Nanobody variants against archaeal RepA

The target is replication protein RepA from Archaea, possibly a single domain of it.

Target sequence: MRYRSVEKDIVEIKEDDKRVSIVGTVVRKNTTKYSMIVDDGTGEIEVYTDTLFDIGNLVRVIGRIFKDDTSRLSINAEIVQDFSGFDVALYQKVRIMEGKL

Starting binder, a 124-residue nanobody (VHH): EVQLVESGGGVVQPGGSLRLSCAASGFTFSSYGMYWYRQAAGIERELIAAIFPLGGTNYVDSVKGRFTISRDNSENTMYLQMNSLRAEDTGLYYCARDKDGGWSSLYDKYIDSWGQGTLVTVSS

In silico complex, binder last:
Amino acid sequence: MRYRSVEKDIVEIKEDDKRVSIVGTVVRKNTTKYSMIVDDGTGEIEVYTDTLFDIGNLVRVIGRIFKDDTSRLSINAEIVQDFSGFDVALYQKVRIMEGKL
Amino acid sequence: EVQLVESGGGVVQPGGSLRLSCAASGFTFSSYGMYWYRQAAGIERELIAAIFPLGGTNYVDSVKGRFTISRDNSENTMYLQMNSLRAEDTGLYYCARDKDGGWSSLYDKYIDSWGQGTLVTVSS
């Protein structure tokens, strides 16, 4: 049984967050490592996935947090979705209604 | 020890074509993402095209359909074919390498090696 993901800004992610949902832009891509770096304006995080999108693409990532040997937090992605058609400002308003007062 | 040398710049009329080359040495060329950037007067250097180690490509919208990036790993050379040139394409064109093998990147902070540039002037 999977835990429900918590929608977060990248800067808010902590080691004890088990599963997270983020929305950001792919700013780096490595097809042999099966990873991409996603930047949401608050931070960057490495996302491991075999569903890679092009640099510049807006994506939603849902996955599990893990810590690598260098103590950096990364995401093992369970779902990566193309968000290039989504209104980011509207998305942030929905997050505020769901999670903050 | 990493060297990137651009060539092929020049003066052309609007609607003309140029082919730029970037000769690379001092590293395993086939393992690195490579980029073309340009800098017009008074503007920050901007990414225009990227080519991944495995041959995938990306373009900014202003050059899509007009410019083609390619690479020849046996000759350690990257190319930019520029067609239908416009006055706004005038600028200094730089070849660049990603700092990490296997990566391609949106931000120029991930670039560790630049050529000196080759000048492209589009004027009547």

The site lies mostly on target strands, including Val27 through Asn30, Ile37, Asp39 and Glu44, together with a helical stretch from Thr31 to Lys33 and the loop residue Ile55. Numbering is sequential along each chain and follows no antibody scheme. All structures and binding outcomes here are computed, not measured.

1. The mutant is G102L/S104E, in binder CDR3. Gly102 grazes target Lys29, Asn30 and Thr31, and Ser104 shares a backbone hydrogen bond with Lys29. Predicted binding is greatly improved relative to the start, and this becomes the current lead. Glu104 keeps the backbone bond, adds a salt bridge to Lys29 and rests against Lys29 and Ile55, while Leu102 makes only light contact. The glutamate looks the likelier contributor, although the mutations are not separated here.

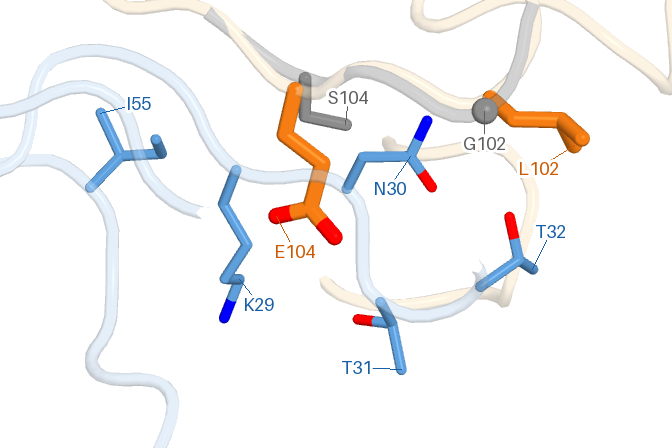
G102L/S104E beside target Lys29, Asn30, Thr31, Thr32 and Ile55, with old side chains gray, new ones orange and target residues blue. Throughout, dashed lines are the polar contacts of just the one model drawn; the text follows the consensus of the predictions, so the two can differ.

2. L54G/W103F shrinks two binder side chains. Leu54, in CDR2, lies against target Thr31, and Trp103 spreads across Arg28, Lys29, Asn30, Lys33 and Ile37. The pair is predicted to underperform the current lead by a wide margin and is dropped. The binder has no reliable placement. Phenylalanine probably covers too little of the surface under the tryptophan, but losing Leu54 may also matter.

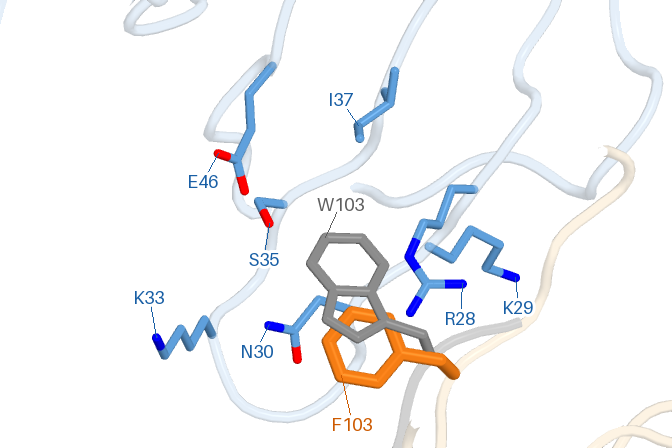
W103F among target residues including Arg28, Lys29, Asn30 and Ile37.

3. Y110F removes the hydroxyl from binder Tyr110, a CDR3 residue that leans on target Arg28 and hydrogen-bonds to Glu44. The computed binding call is a loss, so tyrosine stays. Phe110 contacts Val27 and Arg28 but cannot bond to Glu44. Nearby, binder Ser105 and Leu106 lose their original hydrogen bonds, and gains such as a salt bridge from binder Lys109 to target Asp39 do not compensate. The hydroxyl seems to help position the loop.

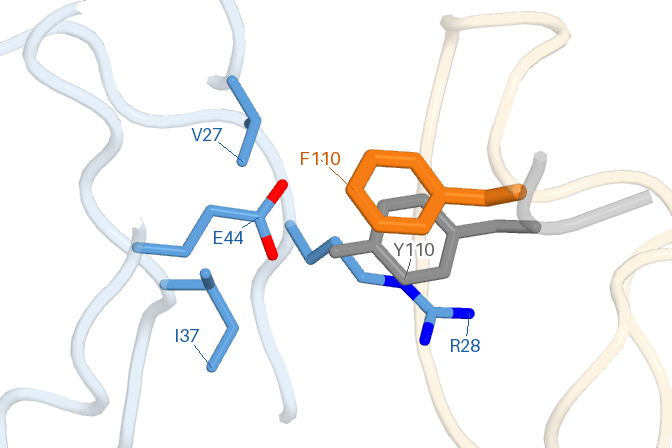
Y110F with target Val27, Arg28, Ile37 and Glu44.

4. L106Y/Y107L exchanges two CDR3 neighbors. Binder Leu106 pairs its backbone with target Val27 and nestles against Val27 and Ile55, while Tyr107 contacts Val27 and hydrogen-bonds to Asp39. Modelled binding is much weakened relative to the current lead, which stands. No dependable complex emerges. The swap preserves composition, which suggests that each side chain's shape suits its own location.

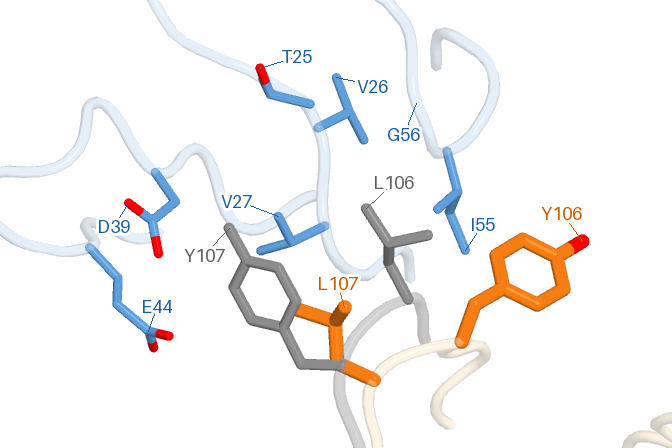
L106Y/Y107L near target Val27, Asp39, Glu44 and Ile55.

5. L102D/E104D places two aspartates in CDR3. Binder Leu102 brushes target Lys29, Asn30 and Thr32, and Glu104 bridges to Lys29 and touches Ile55. In the prediction this set falls far behind the current lead and is not kept. Asp102 remains peripheral, and Asp104 retains only the backbone bond. Aspartate has glutamate's charge but is one methylene shorter, so insufficient reach is a plausible cause. A cost from Asp102 cannot be excluded.

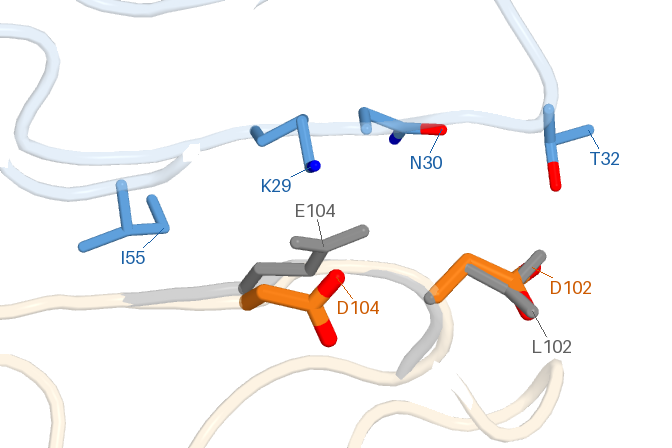
L102D/E104D with target Lys29, Asn30, Thr32 and Ile55, the old binder overlaid on the new pose.

6. D100T/E104Q neutralizes two CDR3 acids. Binder Asp100 forms a salt bridge with target Arg28, as Glu104 does with Lys29. The predicted effect on binding is a large loss, and both acids stay. The mutant's position on the target is uncertain. Neutral side chains cannot form these ion pairs, which probably explains the result, though each mutation's share is unknown.

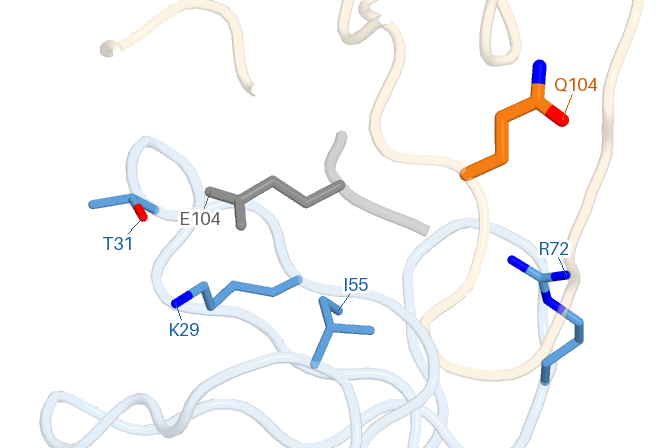
E104Q with target Lys29, Thr31, Ile55 and Arg72, the mutant overlaid on the earlier design's pose.

7. D98I changes binder Asp98, the other CDR3 salt-bridge partner of target Arg28. Binding is computed to weaken sharply relative to the current lead, and the mutation is set aside. The model gives no trustworthy arrangement even with Asp100 present. Arg28 may need both acids, particularly with the positive charge of binder Lys99 close by, and a branched hydrocarbon could also distort the loop.

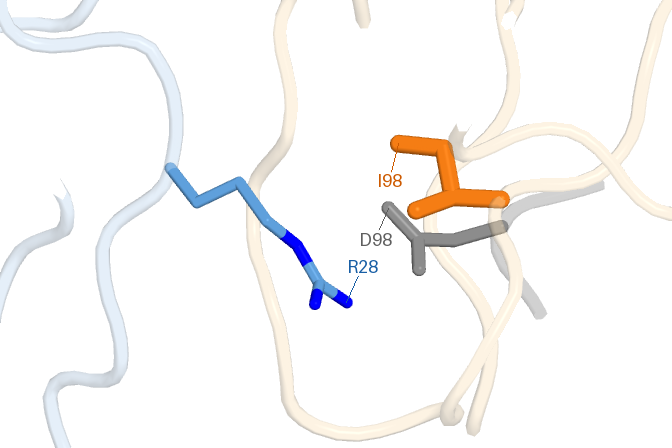
D98I beside target Arg28.

8. E104G removes the binder side chain that pairs with target Lys29 and lies against Ile55. This mutant is predicted to underperform the current lead severely, so Glu104 is retained. No well-defined complex forms in the model. As a single mutation, it shows that position 104 matters in its own right. Glycine gives up charge and packing, and its flexibility may also loosen the backbone pairing with Lys29.

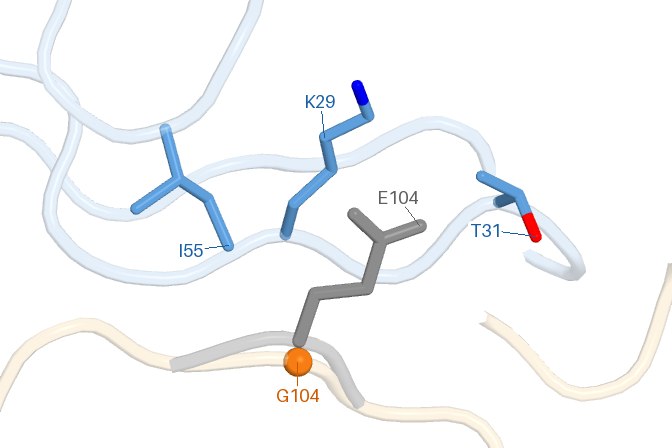
E104G with target Lys29, Thr31 and Ile55.

9. W103Q/E104Q puts glutamine at adjacent binder positions. Trp103 covers target Arg28 through Asn30, Lys33 and Ile37, and Glu104 engages Lys29 and Ile55. The modelled binding call is a heavy loss, and neither mutation is carried forward. The placement is too uncertain to read contacts. Flexible, neutral amides presumably replace neither a broad aromatic face nor a negative charge.

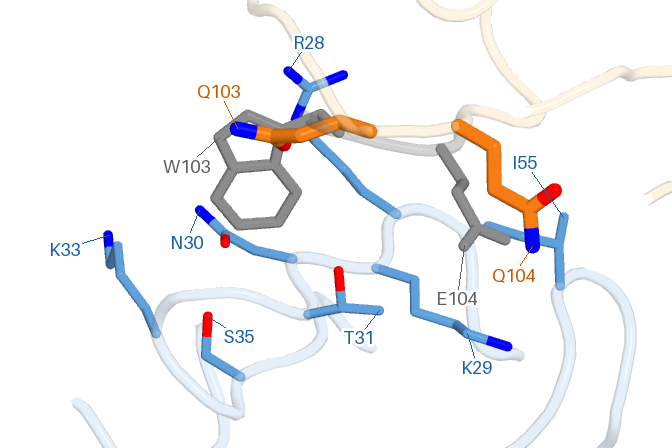
W103Q/E104Q among target residues including Arg28, Lys29, Asn30 and Ile55.

10. G33A/E104D combines CDR1 and CDR3 mutations. Binder Gly33 has no consistent target contact, while Glu104 holds its salt bridge to target Lys29. Expected binding is far weaker than for the current lead, which is unchanged. The binder finds no convincing orientation. This fits the short reach of Asp104 in mutant 5, although Ala33 could have an indirect effect of its own.

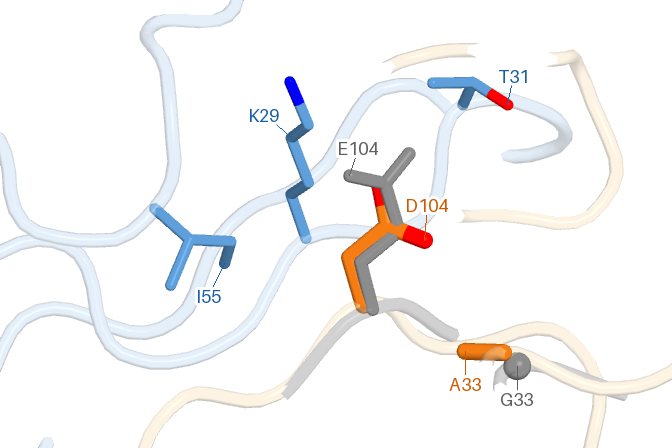
G33A/E104D with target Lys29, Thr31 and Ile55.

11. Y107W enlarges binder Tyr107, which sits against target Val27 and Asp39 and hydrogen-bonds to the latter. The mutant trails the current lead badly in the prediction and is dropped. Trp107 still contacts both residues, and binder Tyr110 gains a contact with Val27, but the hydrogen bond is gone. A hydroxyl directed at the carboxylate appears to be worth more here than extra ring surface.

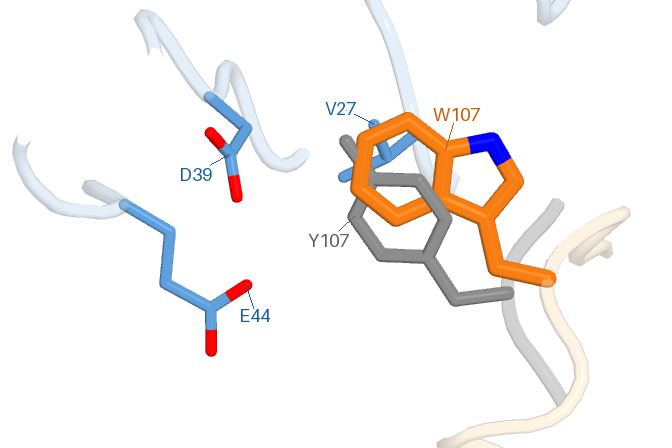
Y107W beside target Val27, Asp39 and Glu44.

12. N58F alters binder Asn58, a CDR2 residue that hydrogen-bonds to the backbone of target Ile55. The computed call is a gain in binding, and this mutant becomes the current lead. Phe58 loses the hydrogen bond and only skims Ile55, so the contacts do not readily explain the gain. A nonpolar side chain may simply be a better neighbor for isoleucine.

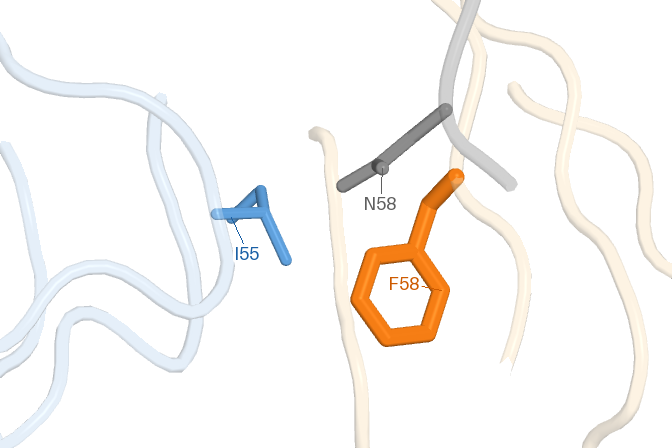
N58F beside target Ile55.

13. L106Y now appears alone. Binder Leu106 contacts target Val27 and Ile55 and makes a backbone hydrogen bond with Val27. Predicted binding is greatly weakened relative to the current lead, so leucine stays. Tyr106 lies against Ile55 and bonds to its backbone, but leaves Val27. Binder Tyr107 also loses target Asp39, and binder Ser105 its bond to Arg28. The larger ring apparently displaces the loop, and new contacts elsewhere do not make up for it.

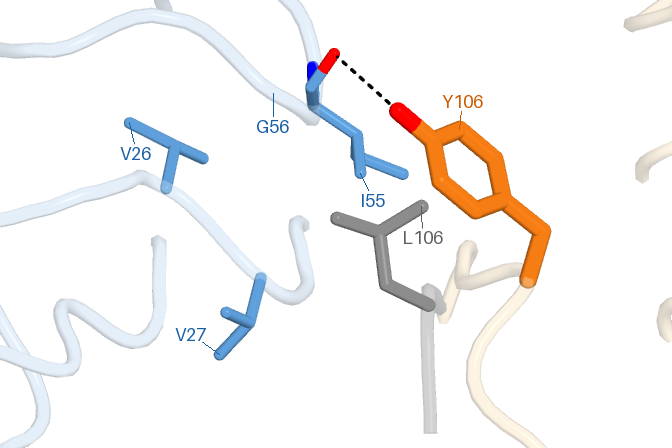
L106Y with target Val26, Val27, Ile55 and Gly56.

14. F52L/L106F changes two binder residues that meet target Ile55: Phe52 in CDR2, and Leu106, which also holds Val27. The set is computed to rank far below the current lead and is discarded. Its binding geometry is unresolved. Phe52's role is not isolated, but every mutant with a ring at 106 fares poorly, suggesting limited room there.

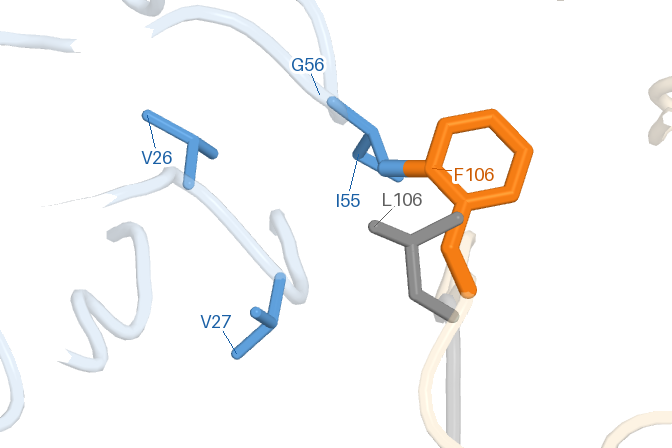
L106F with target Val26, Val27, Ile55 and Gly56.

15. F58L/G101P touches CDR2 and CDR3. Binder Phe58 skims target Ile55, and Gly101 lightly contacts Asn30. The predicted binding call is a gain, and both mutations enter the current lead. Leu58 now packs against Ile55, while Pro101 still only grazes Asn30. Leucine may fit the isoleucine more closely and proline may stiffen the loop, but neither can be credited separately.

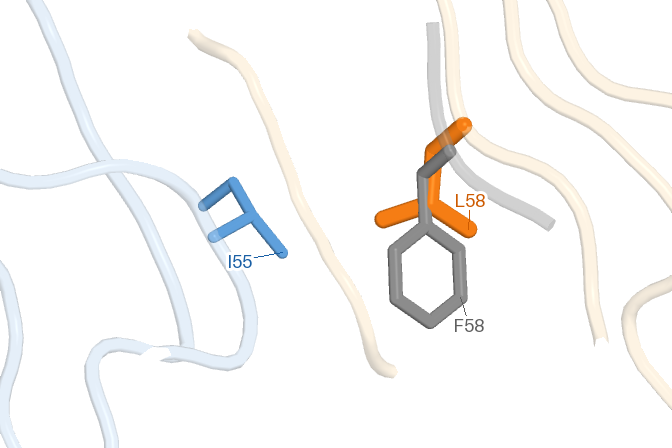
F58L beside target Ile55.

16. S105D/Y110P replaces two binder residues that lie against target Arg28. Ser105 also hydrogen-bonds to that arginine, and Tyr110 to Glu44. Modelled binding is weakened relative to the current lead, which stands. The binder adopts a different pose in which neither new residue keeps a steady contact. Proline removes the ring and hydroxyl and may bend the loop, so this says little about Asp105 alone.

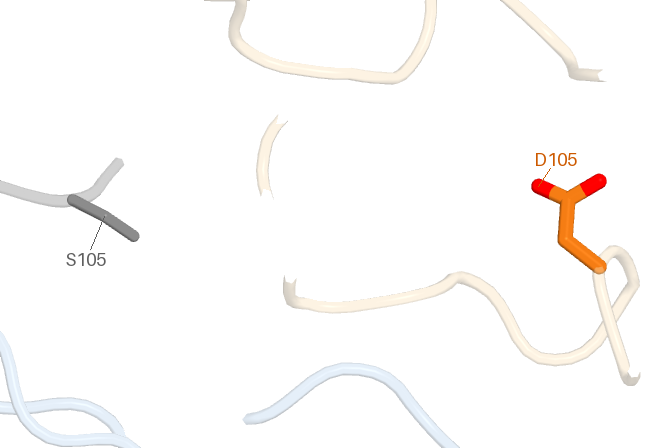
S105D with the old binder overlaid on the new pose and no target residue near enough to draw.

17. L102D/E104A changes binder Leu102, which brushes target Lys29, Asn30 and Thr32, and Glu104, the partner of Lys29 and Ile55. The pair is predicted to underperform the current lead and is not kept. Asp102 settles against Thr32, and Ala104 preserves the backbone bond and Ile55 contact but has no salt bridge. That missing ion pair is a likely cost, although Asp102 and lost packing between binder Asp100 and target Arg28 may contribute.

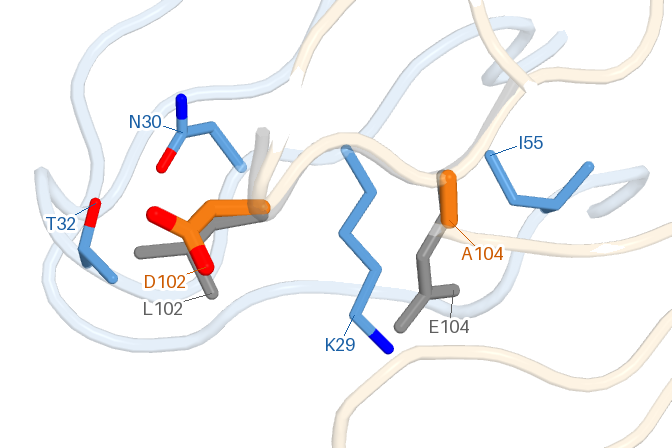
L102D/E104A with target Lys29, Asn30, Thr32 and Ile55.

The best-ranked design is mutant 15, which carries N58L/G101P/G102L/S104E relative to the start. It is predicted to bind far better than the start, with a confidently modelled interface.

Final sequence: EVQLVESGGGVVQPGGSLRLSCAASGFTFSSYGMYWYRQAAGIERELIAAIFPLGGTLYVDSVKGRFTISRDNSENTMYLQMNSLRAEDTGLYYCARDKDPLWESLYDKYIDSWGQGTLVTVSS

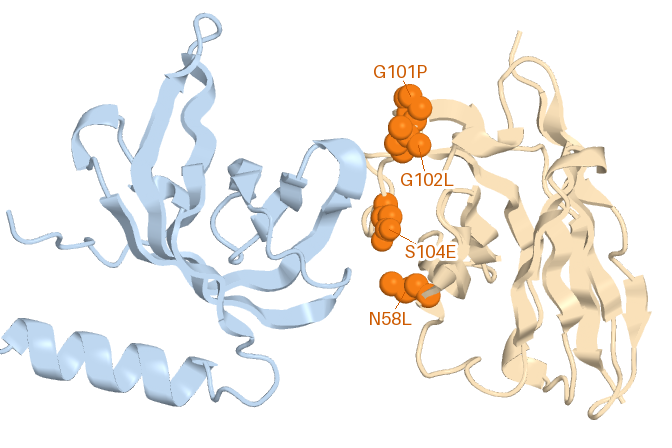
The final complex, with the target pale blue, the binder pale orange and side chains that differ from the start as orange spheres.

The predictions favor a binder whose CDR3 pairs its backbone with target Val27 and Lys29 and meets the strand's positive charges with acids. Binder Asp98 and Asp100 serve target Arg28, and Glu104 has the length to reach Lys29. Binder Trp103 supplies broad packing, Leu106 fits against target Val27 and Ile55, and binder Tyr107 and Tyr110 hydrogen-bond to target Asp39 and Glu44, respectively. Binder Lys109 also pairs with Glu44, though it is never varied. A nonpolar residue is favored at binder position 58, with leucine ranking best when accompanied by Pro101.

The predictions disfavor removing the acid at binder position 98, shortening or neutralizing Glu104, putting a ring at 106, and giving up either tyrosine hydroxyl. Replacing Asp100 or Trp103 also looks costly, although that evidence comes only from paired mutations.